# Tuning a nanobody against an MRP-126-like protein

The starting design is a 116-residue nanobody aimed at an MRP-126-like protein from *Gouania willdenowi*.

Target, possibly one domain of the full protein: MSELMTALETVMKVYDEYAAKDEQTGTLTKTEAKQLMQEQLSERFEGTEDEGKVDQIFEEFDCDSNGEINFGEFGWLVCSILHAIHKKCPA

Starting nanobody: EVQLVESGGGLVQAGGSLGLSCSASGLRILGNIMGWYRQAPGKQREFVARINILFNTDYADTVKGRFTISRDNAKNTVYLQMNSLKPEDTAVYYCSSDDFLGNEYWGQGTLVTVSS

Backbone model:
């Protein structure tokens, strides 16, 4: 298994793991998404207001009719974070 | 239609402060790298500051410690607080937005003049 395939499978597994925490059918609630960000990505947020910054991200998320975040929206988030990391330190 | 509209420019005395804002419409800033650039007369546009989805910030050496970029995703707005202004900071300031697909959006700019 390649490093890239392992990374992609990990992204899928993390989404599924957090989506299963409630009685929901496998999509993320905003609460589950905030918990995911706080537990998996918190060290990447600047400053002491990490909880408020996570809220800002998910208040603006595009959700399905039940107010839940599908895997596609999670993928968009992952791409946005990768873009931010990749663009770090231009001259 | 995508628009970035800067405001808050004006005339200020050296040593003073000025706050710029950039309001976006037609796109959500949330997933984008937002930035400020400036262009003085007869010079090339230069990087000033940027902020990403994780609120990580980056600054040109010439403005570090004096300028602060911030974002308010709910208002779809990015800000540049400029302190300890110098005549060399005189320029048209442009807001920028970059998405992960490579699209780049620019505002029309707001003039900041710092008098000595």
């Amino acid at each position: 298994m390649s490093e890239l395939m392992t990374a992609l499978e990990t992204v899928m597994k993390v989404y599924d793991e957090y989506a299963a925490k409630d009685e929901q059918t496998g999509t993320l609630t905003k609460t589950e998404a905030k918990q995911l960000m706080q537990e998996q990505l918190s060290e990447r947020f600047e400053g002491t207001e990490d909880e408020g910054k996570v809220d800002q991200i998910f208040e603006e998320f595009d959700c399905d009719s039940n107010g839940e975040i599908n895997f596609g929206e999670f993928g968009w988030l992952v791409c946005s974070i990768l873009h931010a990391i990749h663009k770090k330190c231009p001259a | 239609e995508v628009q970035l509209v800067e405001s808050g420019g004006g005339l200020v005395q050296a040593g003073g402060s000025l706050g710029l804002s950039c309001s976006a419409s037609g796109l959500r800033i949330l997933g984008n790298i937002m930035g400020w650039y400036r262009q003085a007369p007869g010079k090339q546009r230069e990087f000033v500051a940027r902020i990403n989805i994780l609120f990580n910030t980056d600054y040109a050496d010439t403005v570090k410690g004096r300028f602060t970029i911030s974002r308010d995703n709910a208002k779809n707005t990015v800000y540049l607080q400029m302190n300890s202004l110098k005549p060399e900071d005189t320029a048209v300031y442009y807001c920028s937005s970059d998405d992960f697909l490579g699209n780049e959006y620019w505002g029309q700019g707001t003039l900041v003049t710092v008098s000595s």

Residues are numbered sequentially along each chain, not by an antibody scheme, and belong to the nanobody unless marked as the target's. All structures and binding changes here are computed predictions, not observations.

The nanobody sits on a largely helical surface. In CDR1, L30 rests against target I57, E60, F61 and W76, with R28 also reaching target E60. CDR2 lays I53, L54 and F55 across a patch that includes target F45, I57 and I81. In CDR3, D98 pairs with target K87, and F100 meets target W76, C79 and H83.

## 1. D58L

The D58L variant is predicted to bind about as well as the starting design. In CDR2, D58 only grazes target C89 and P90. Leucine settles against target C89, but R50 loses target P90, which may make for an even trade. D58 stays.

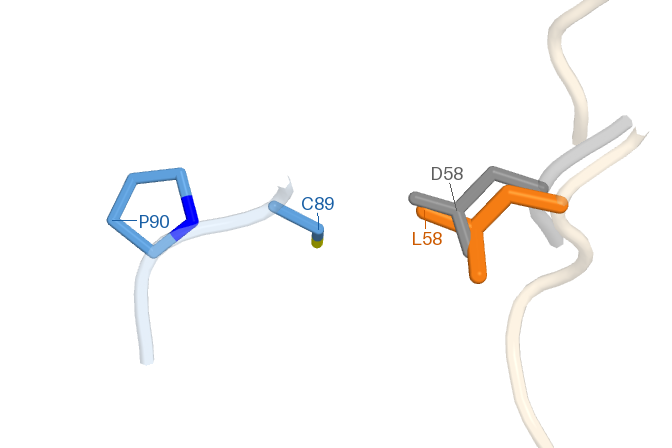
D58L beside target C89 and P90, with the old side chain gray, the new one orange and target residues blue. In every panel, a dashed line is a polar contact in that particular model; a bond that most other predictions lack is treated as absent in the text.

## 2. I53M

With I53M applied, predicted binding is reduced. Isoleucine touches target I57, S80 and I81, while methionine keeps S80 and exchanges the two isoleucines for target L77. The compact, branched side chain probably fits this hydrophobic patch better than a long, flexible one. I53 stays.

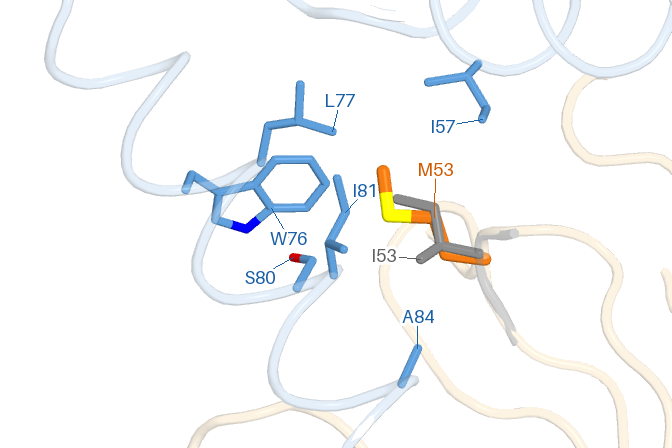
I53M among target I57, L77, S80 and I81.

## 3. L30Y

L30Y hurts modelled binding. Tyrosine keeps target E60, F61 and W76 but gives up target I57, and R50 loses target P90. A new backbone hydrogen bond from framework A74 to target E60 apparently cannot compensate. L30 stays.

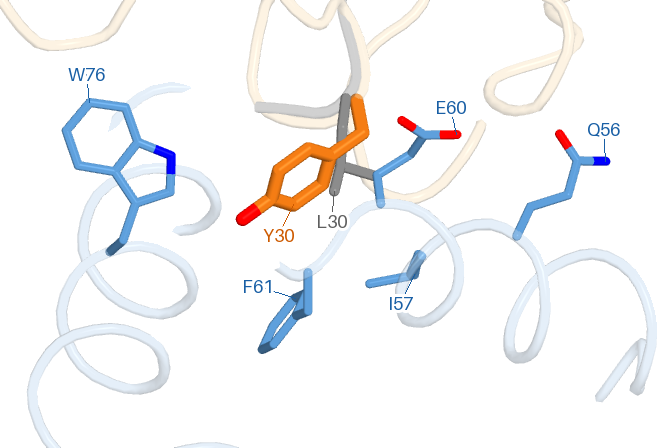
L30Y with target I57, E60, F61 and W76.

## 4. G31P

Per the model, G31P probably boosts affinity. This CDR1 glycine only skims target W76 and S80, whereas proline nestles against target E60, F61 and W76. L30 trades those aromatic residues for target Q56, R28 gains a salt bridge to target E60, and R50 loses target P90. Proline plausibly supplies nonpolar surface while stiffening the loop. This becomes the best design so far.

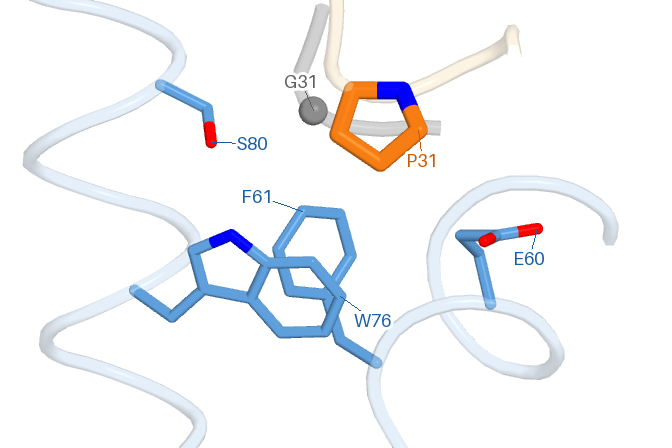
G31P facing target E60, F61, W76 and S80.

## 5. R28H

For R28H, the computed result is a loss relative to the G31P design. Histidine still touches target E60, but a hydrogen bond replaces the salt bridge. P31 also loses target F61, while N56 gains target E46. Arginine's reach and positive charge likely suit the glutamate better, and it is kept.

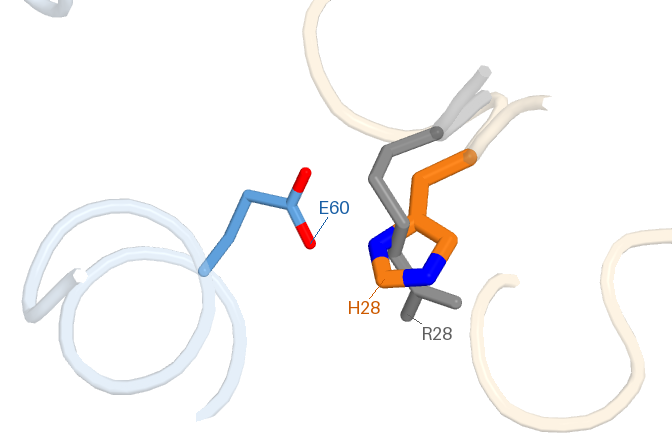
R28H next to target E60.

## 6. F55W

With F55W applied, binding is expected to be enhanced. In the best design so far, F55 leans only on target K53. Tryptophan spans target K53, Q56 and I57, so its broader ring presumably buries more of this helix. W55 is carried forward with P31.

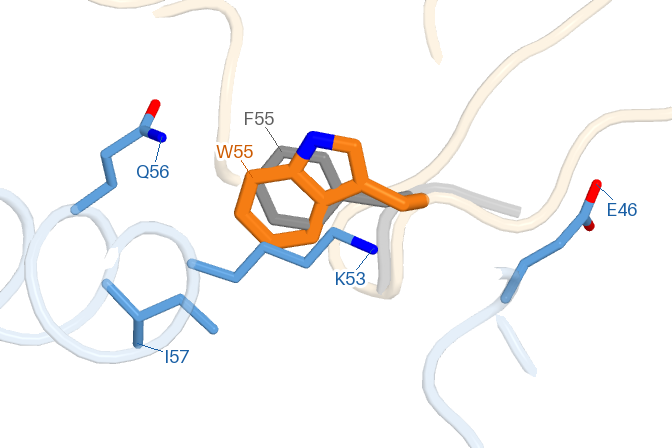
F55W alongside target K53, Q56 and I57.

## 7. L54V

L54V weakens predicted binding. Leucine contacts target R44, F45 and I81, and its backbone hydrogen-bonds to that of target E46. Valine keeps only target F45, and T57 also loses its hydrogen bonds to target E46. Valine seems too short to hold CDR2 against this loop, so L54 stays.

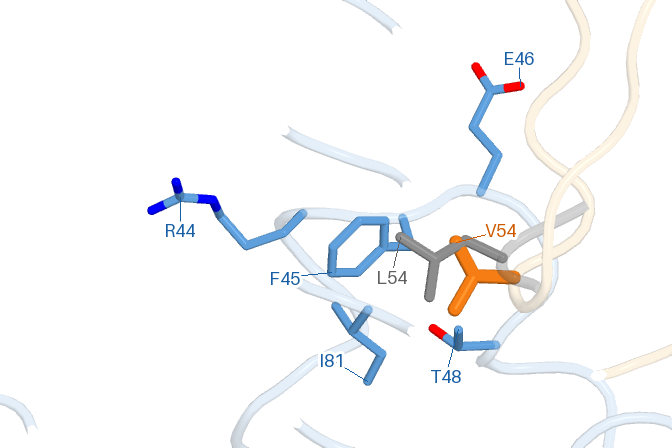
L54V near target R44, F45, E46 and I81.

## 8. F100Y

The model suggests that F100Y leaves affinity about the same. Either ring lies against target W76, C79 and H83, and the added hydroxyl finds no evident partner. The change is not adopted here.

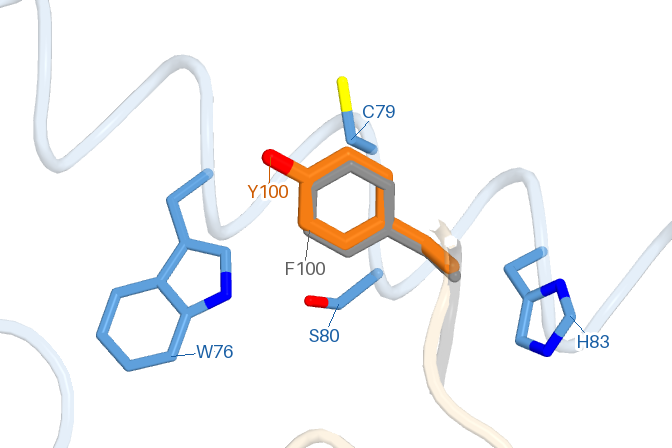
F100Y against target W76, C79 and H83.

## 9. L54Y

The prediction for L54Y is parity with the best design so far. Tyrosine preserves leucine's contacts and hydrogen-bonds to the backbone of target L41, while W55 gains target F45. However, I53 loses target S80 and T57 loses a hydrogen bond to target E46. The site seems to accept a larger residue without net benefit, and L54 remains.

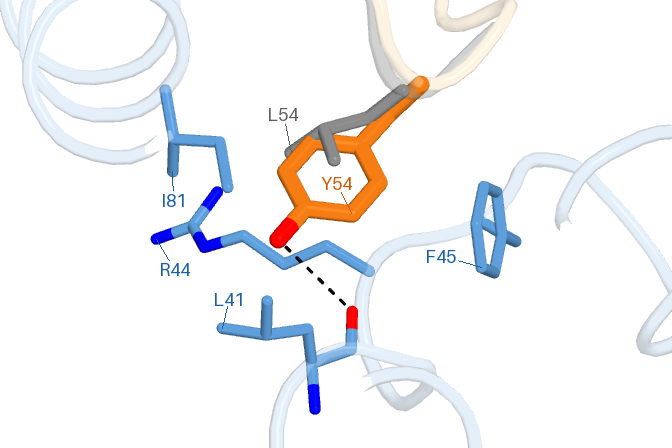
L54Y among target L41, R44, F45 and I81.

## 10. R50E/N56Q/F100Y

With R50E/N56Q/F100Y applied, modelled binding improves. In CDR2, R50 hardly reaches target K87 and K88, which share its positive charge, whereas glutamate forms a salt bridge with target K87. The nanobody's Q56 keeps asparagine's hydrogen bond to the backbone of target R44 and extends to target E46 and K88. Y100 keeps phenylalanine's contacts.

F100Y alone made little predicted difference, so the CDR2 changes are the likelier contributors, though neither is tested separately. All three are carried forward.

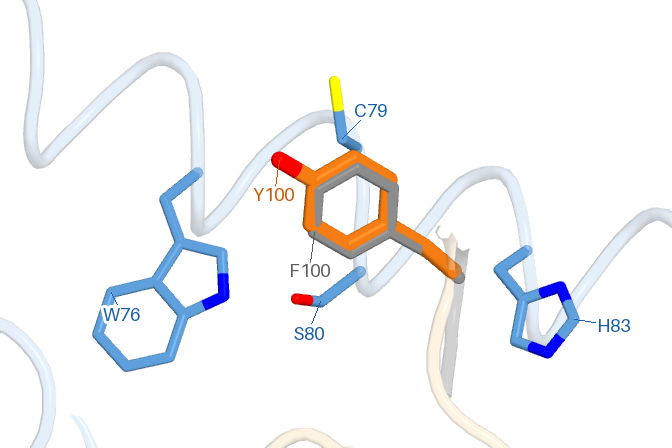
F100Y, one of this variant's changes, with target W76, C79 and H83.

## 11. W55P

W55P hurts predicted binding severely. Proline touches target E46 in place of tryptophan's target K53, Q56 and I57. I53 gains target F45, but L30 loses target Q56, L54 loses target I81, and the nanobody's Q56 loses its hydrogen bond to target R44. Removing the large ring and constraining the backbone probably unsettles the whole loop. W55 stays.

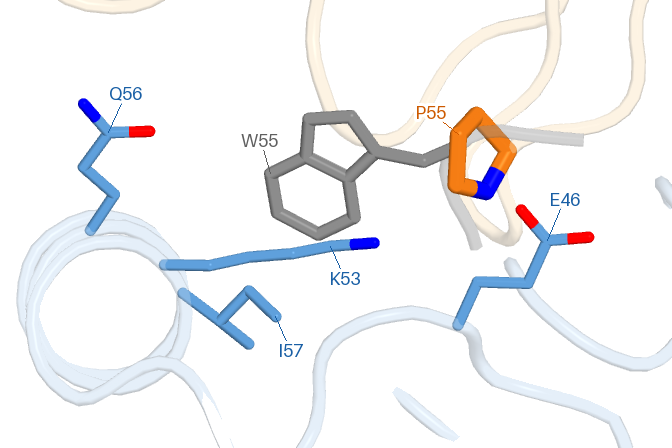
W55P with target E46, K53, Q56 and I57.

## 12. P31S

According to the model, P31S likely lowers affinity. Serine still reaches target F61 and W76 but not E60. Like the original glycine, it lacks proline's rigid, nonpolar ring, which may explain why both fare worse. P31 stays.

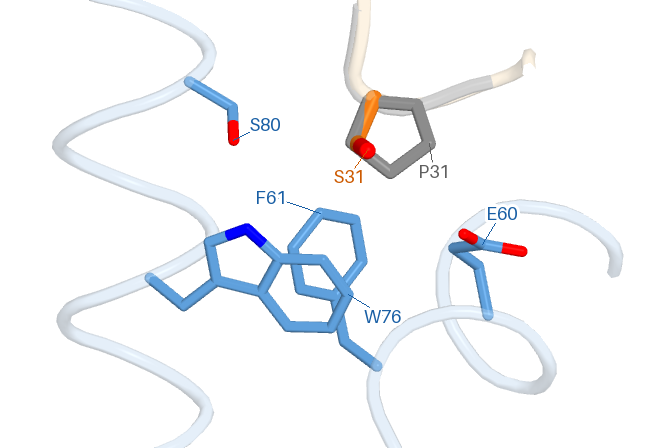
P31S near target E60, F61 and W76.

## 13. D98S

For D98S, computed binding is level with the best design so far. Serine gives up the salt bridge to target K87, but keeps a hydrogen bond to target H83 and adds another through the backbone. The charge may be dispensable because E50 also pairs with that lysine. D98 is retained.

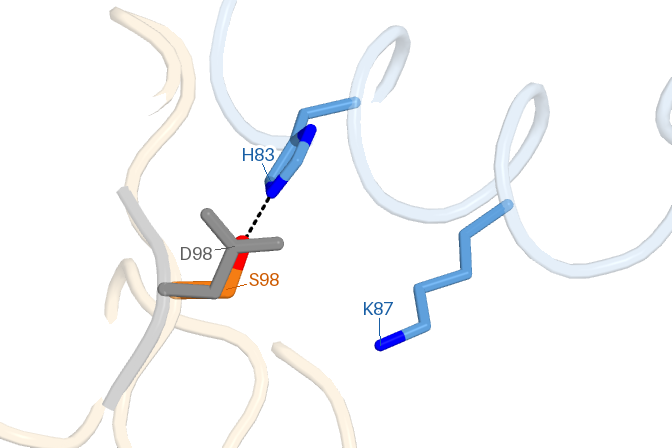
D98S beside target H83 and K87.

## 14. E50Q/W55R/Q56T

With E50Q/W55R/Q56T applied, predicted binding falls sharply. The variant cannot be placed reliably, so its contacts are unknown. It removes the charge that pairs with target K87, swaps the ring beside target K53 for a like charge, and shortens the residue reaching target E46 and K88. Any of these could contribute, and none is kept.

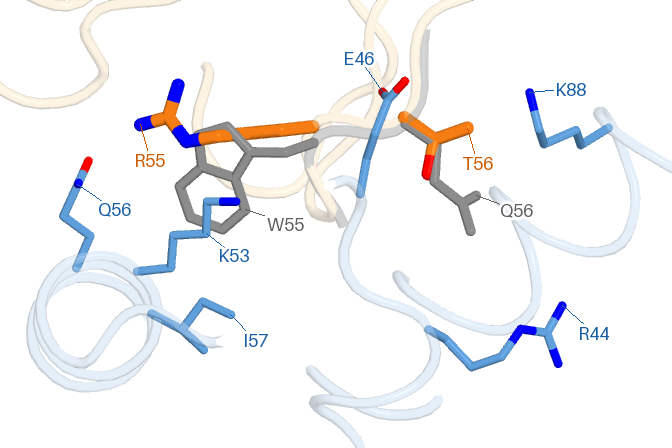
W55R and Q56T, laid onto the earlier design's pose, near target R44, E46, K53, Q56, I57 and K88.

## 15. L30Y

L30Y, now tested beside P31, greatly weakens modelled binding. Tyrosine keeps target I57 and E60 and exchanges target Q56 for F61, while P31 loses target E60. These modest shifts do not fully explain so large a drop, but both backgrounds suggest that the ring fits less well than leucine. L30 stays.

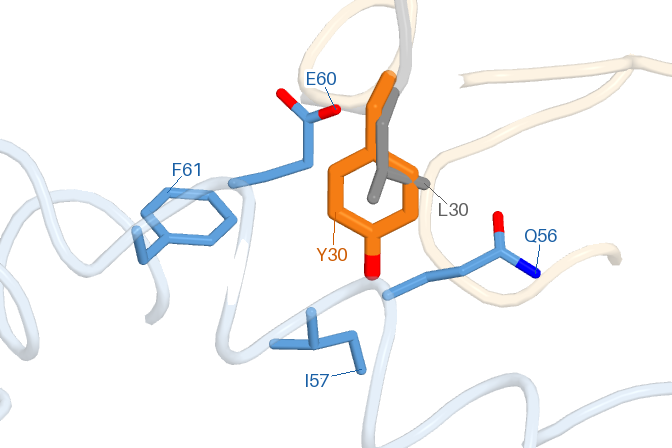
L30Y with target Q56, I57, E60 and F61.

## 16. R28P/L30Y/L54V

The model predicts much lower affinity for R28P/L30Y/L54V. No trustworthy arrangement of the complex emerges. Proline cannot reproduce R28's salt bridge to target E60, and the other changes each lowered predicted binding alone. Their individual shares are unknown, and all are dropped.

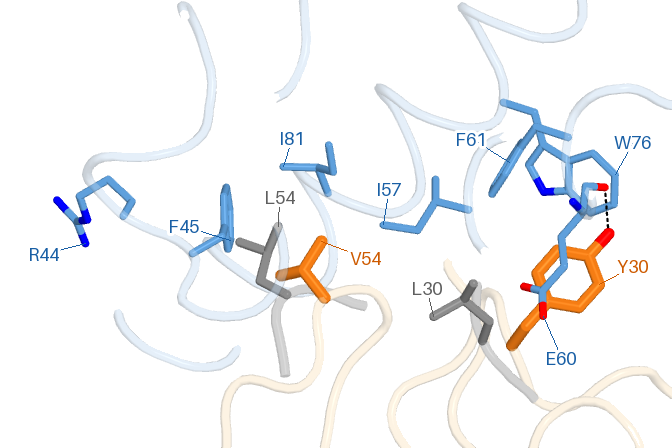
L54V and L30Y with target R44, F45, I57, E60, F61, W76 and I81.

## 17. I53L/L54F/D99Q

For I53L/L54F/D99Q, the predicted result is a large loss. L53 keeps target S80 but loses target F61 and I81. F54 retains leucine's contacts and adds target R44. In CDR3, Q99 only brushes target H83, losing D99's backbone hydrogen bond. T57 also loses its backbone bond to target E46, while W55 gains target F45 and D98 presses closer to target H83.

Since position 54 tolerated tyrosine, the other changes are more suspect, but neither is isolated. None is adopted.

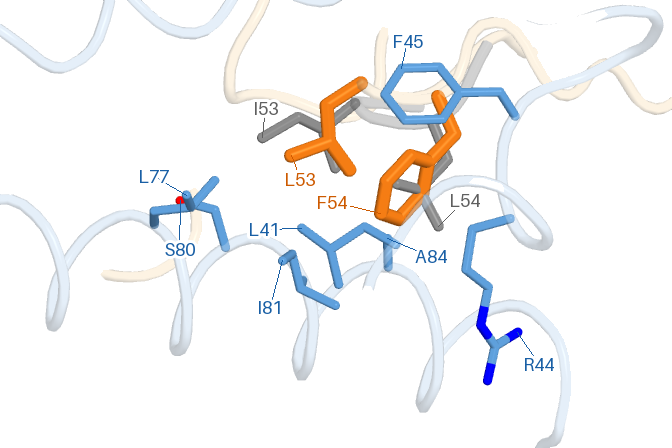
L54F and I53L among target R44, F45, S80 and I81.

## The final design

The best design overall is variant 10, which carries G31P/R50E/F55W/N56Q/F100Y. It is predicted to bind far better than the start, with moderate confidence in the modelled interface.

Final nanobody: EVQLVESGGGLVQAGGSLGLSCSASGLRILPNIMGWYRQAPGKQREFVAEINILWQTDYADTVKGRFTISRDNAKNTVYLQMNSLKPEDTAVYYCSSDDYLGNEYWGQGTLVTVSS

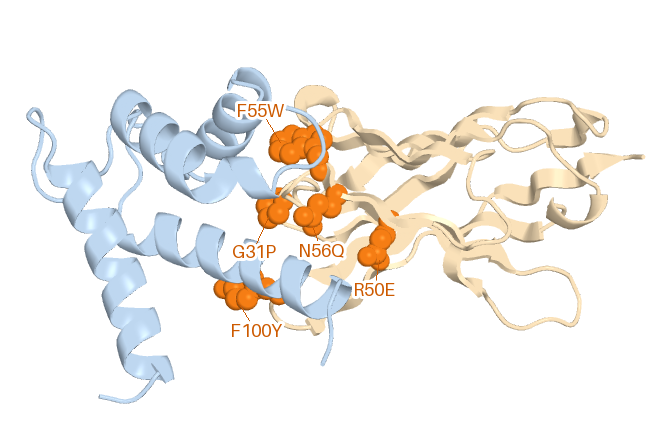
The final complex, with the target pale blue, the nanobody pale orange and side chains that differ from the start as orange spheres.

## What the predictions favor

The predictions favor well-fitted nonpolar side chains on the target surface formed by F45, I57, F61, W76 and I81. That means leucine at nanobody position 30, proline at 31, isoleucine at 53, and leucine or tyrosine at 54. Position 55 does best with tryptophan along target K53, Q56 and I57, while either phenylalanine or tyrosine serves at 100.

Around this core, the preferred design has complementary charges, with R28 facing target E60 and E50 facing target K87. Its CDR2 also hydrogen-bonds to target R44 and E46. The support for E50 and the nanobody's Q56 comes only from combined changes, and position 98 can do without its charge.

The predictions argue against histidine at 28, tyrosine at 30, glycine or serine at 31, methionine at 53, valine at 54 and proline at 55. They also suggest watching the neighbors, since a new contact often comes with the loss of another nearby.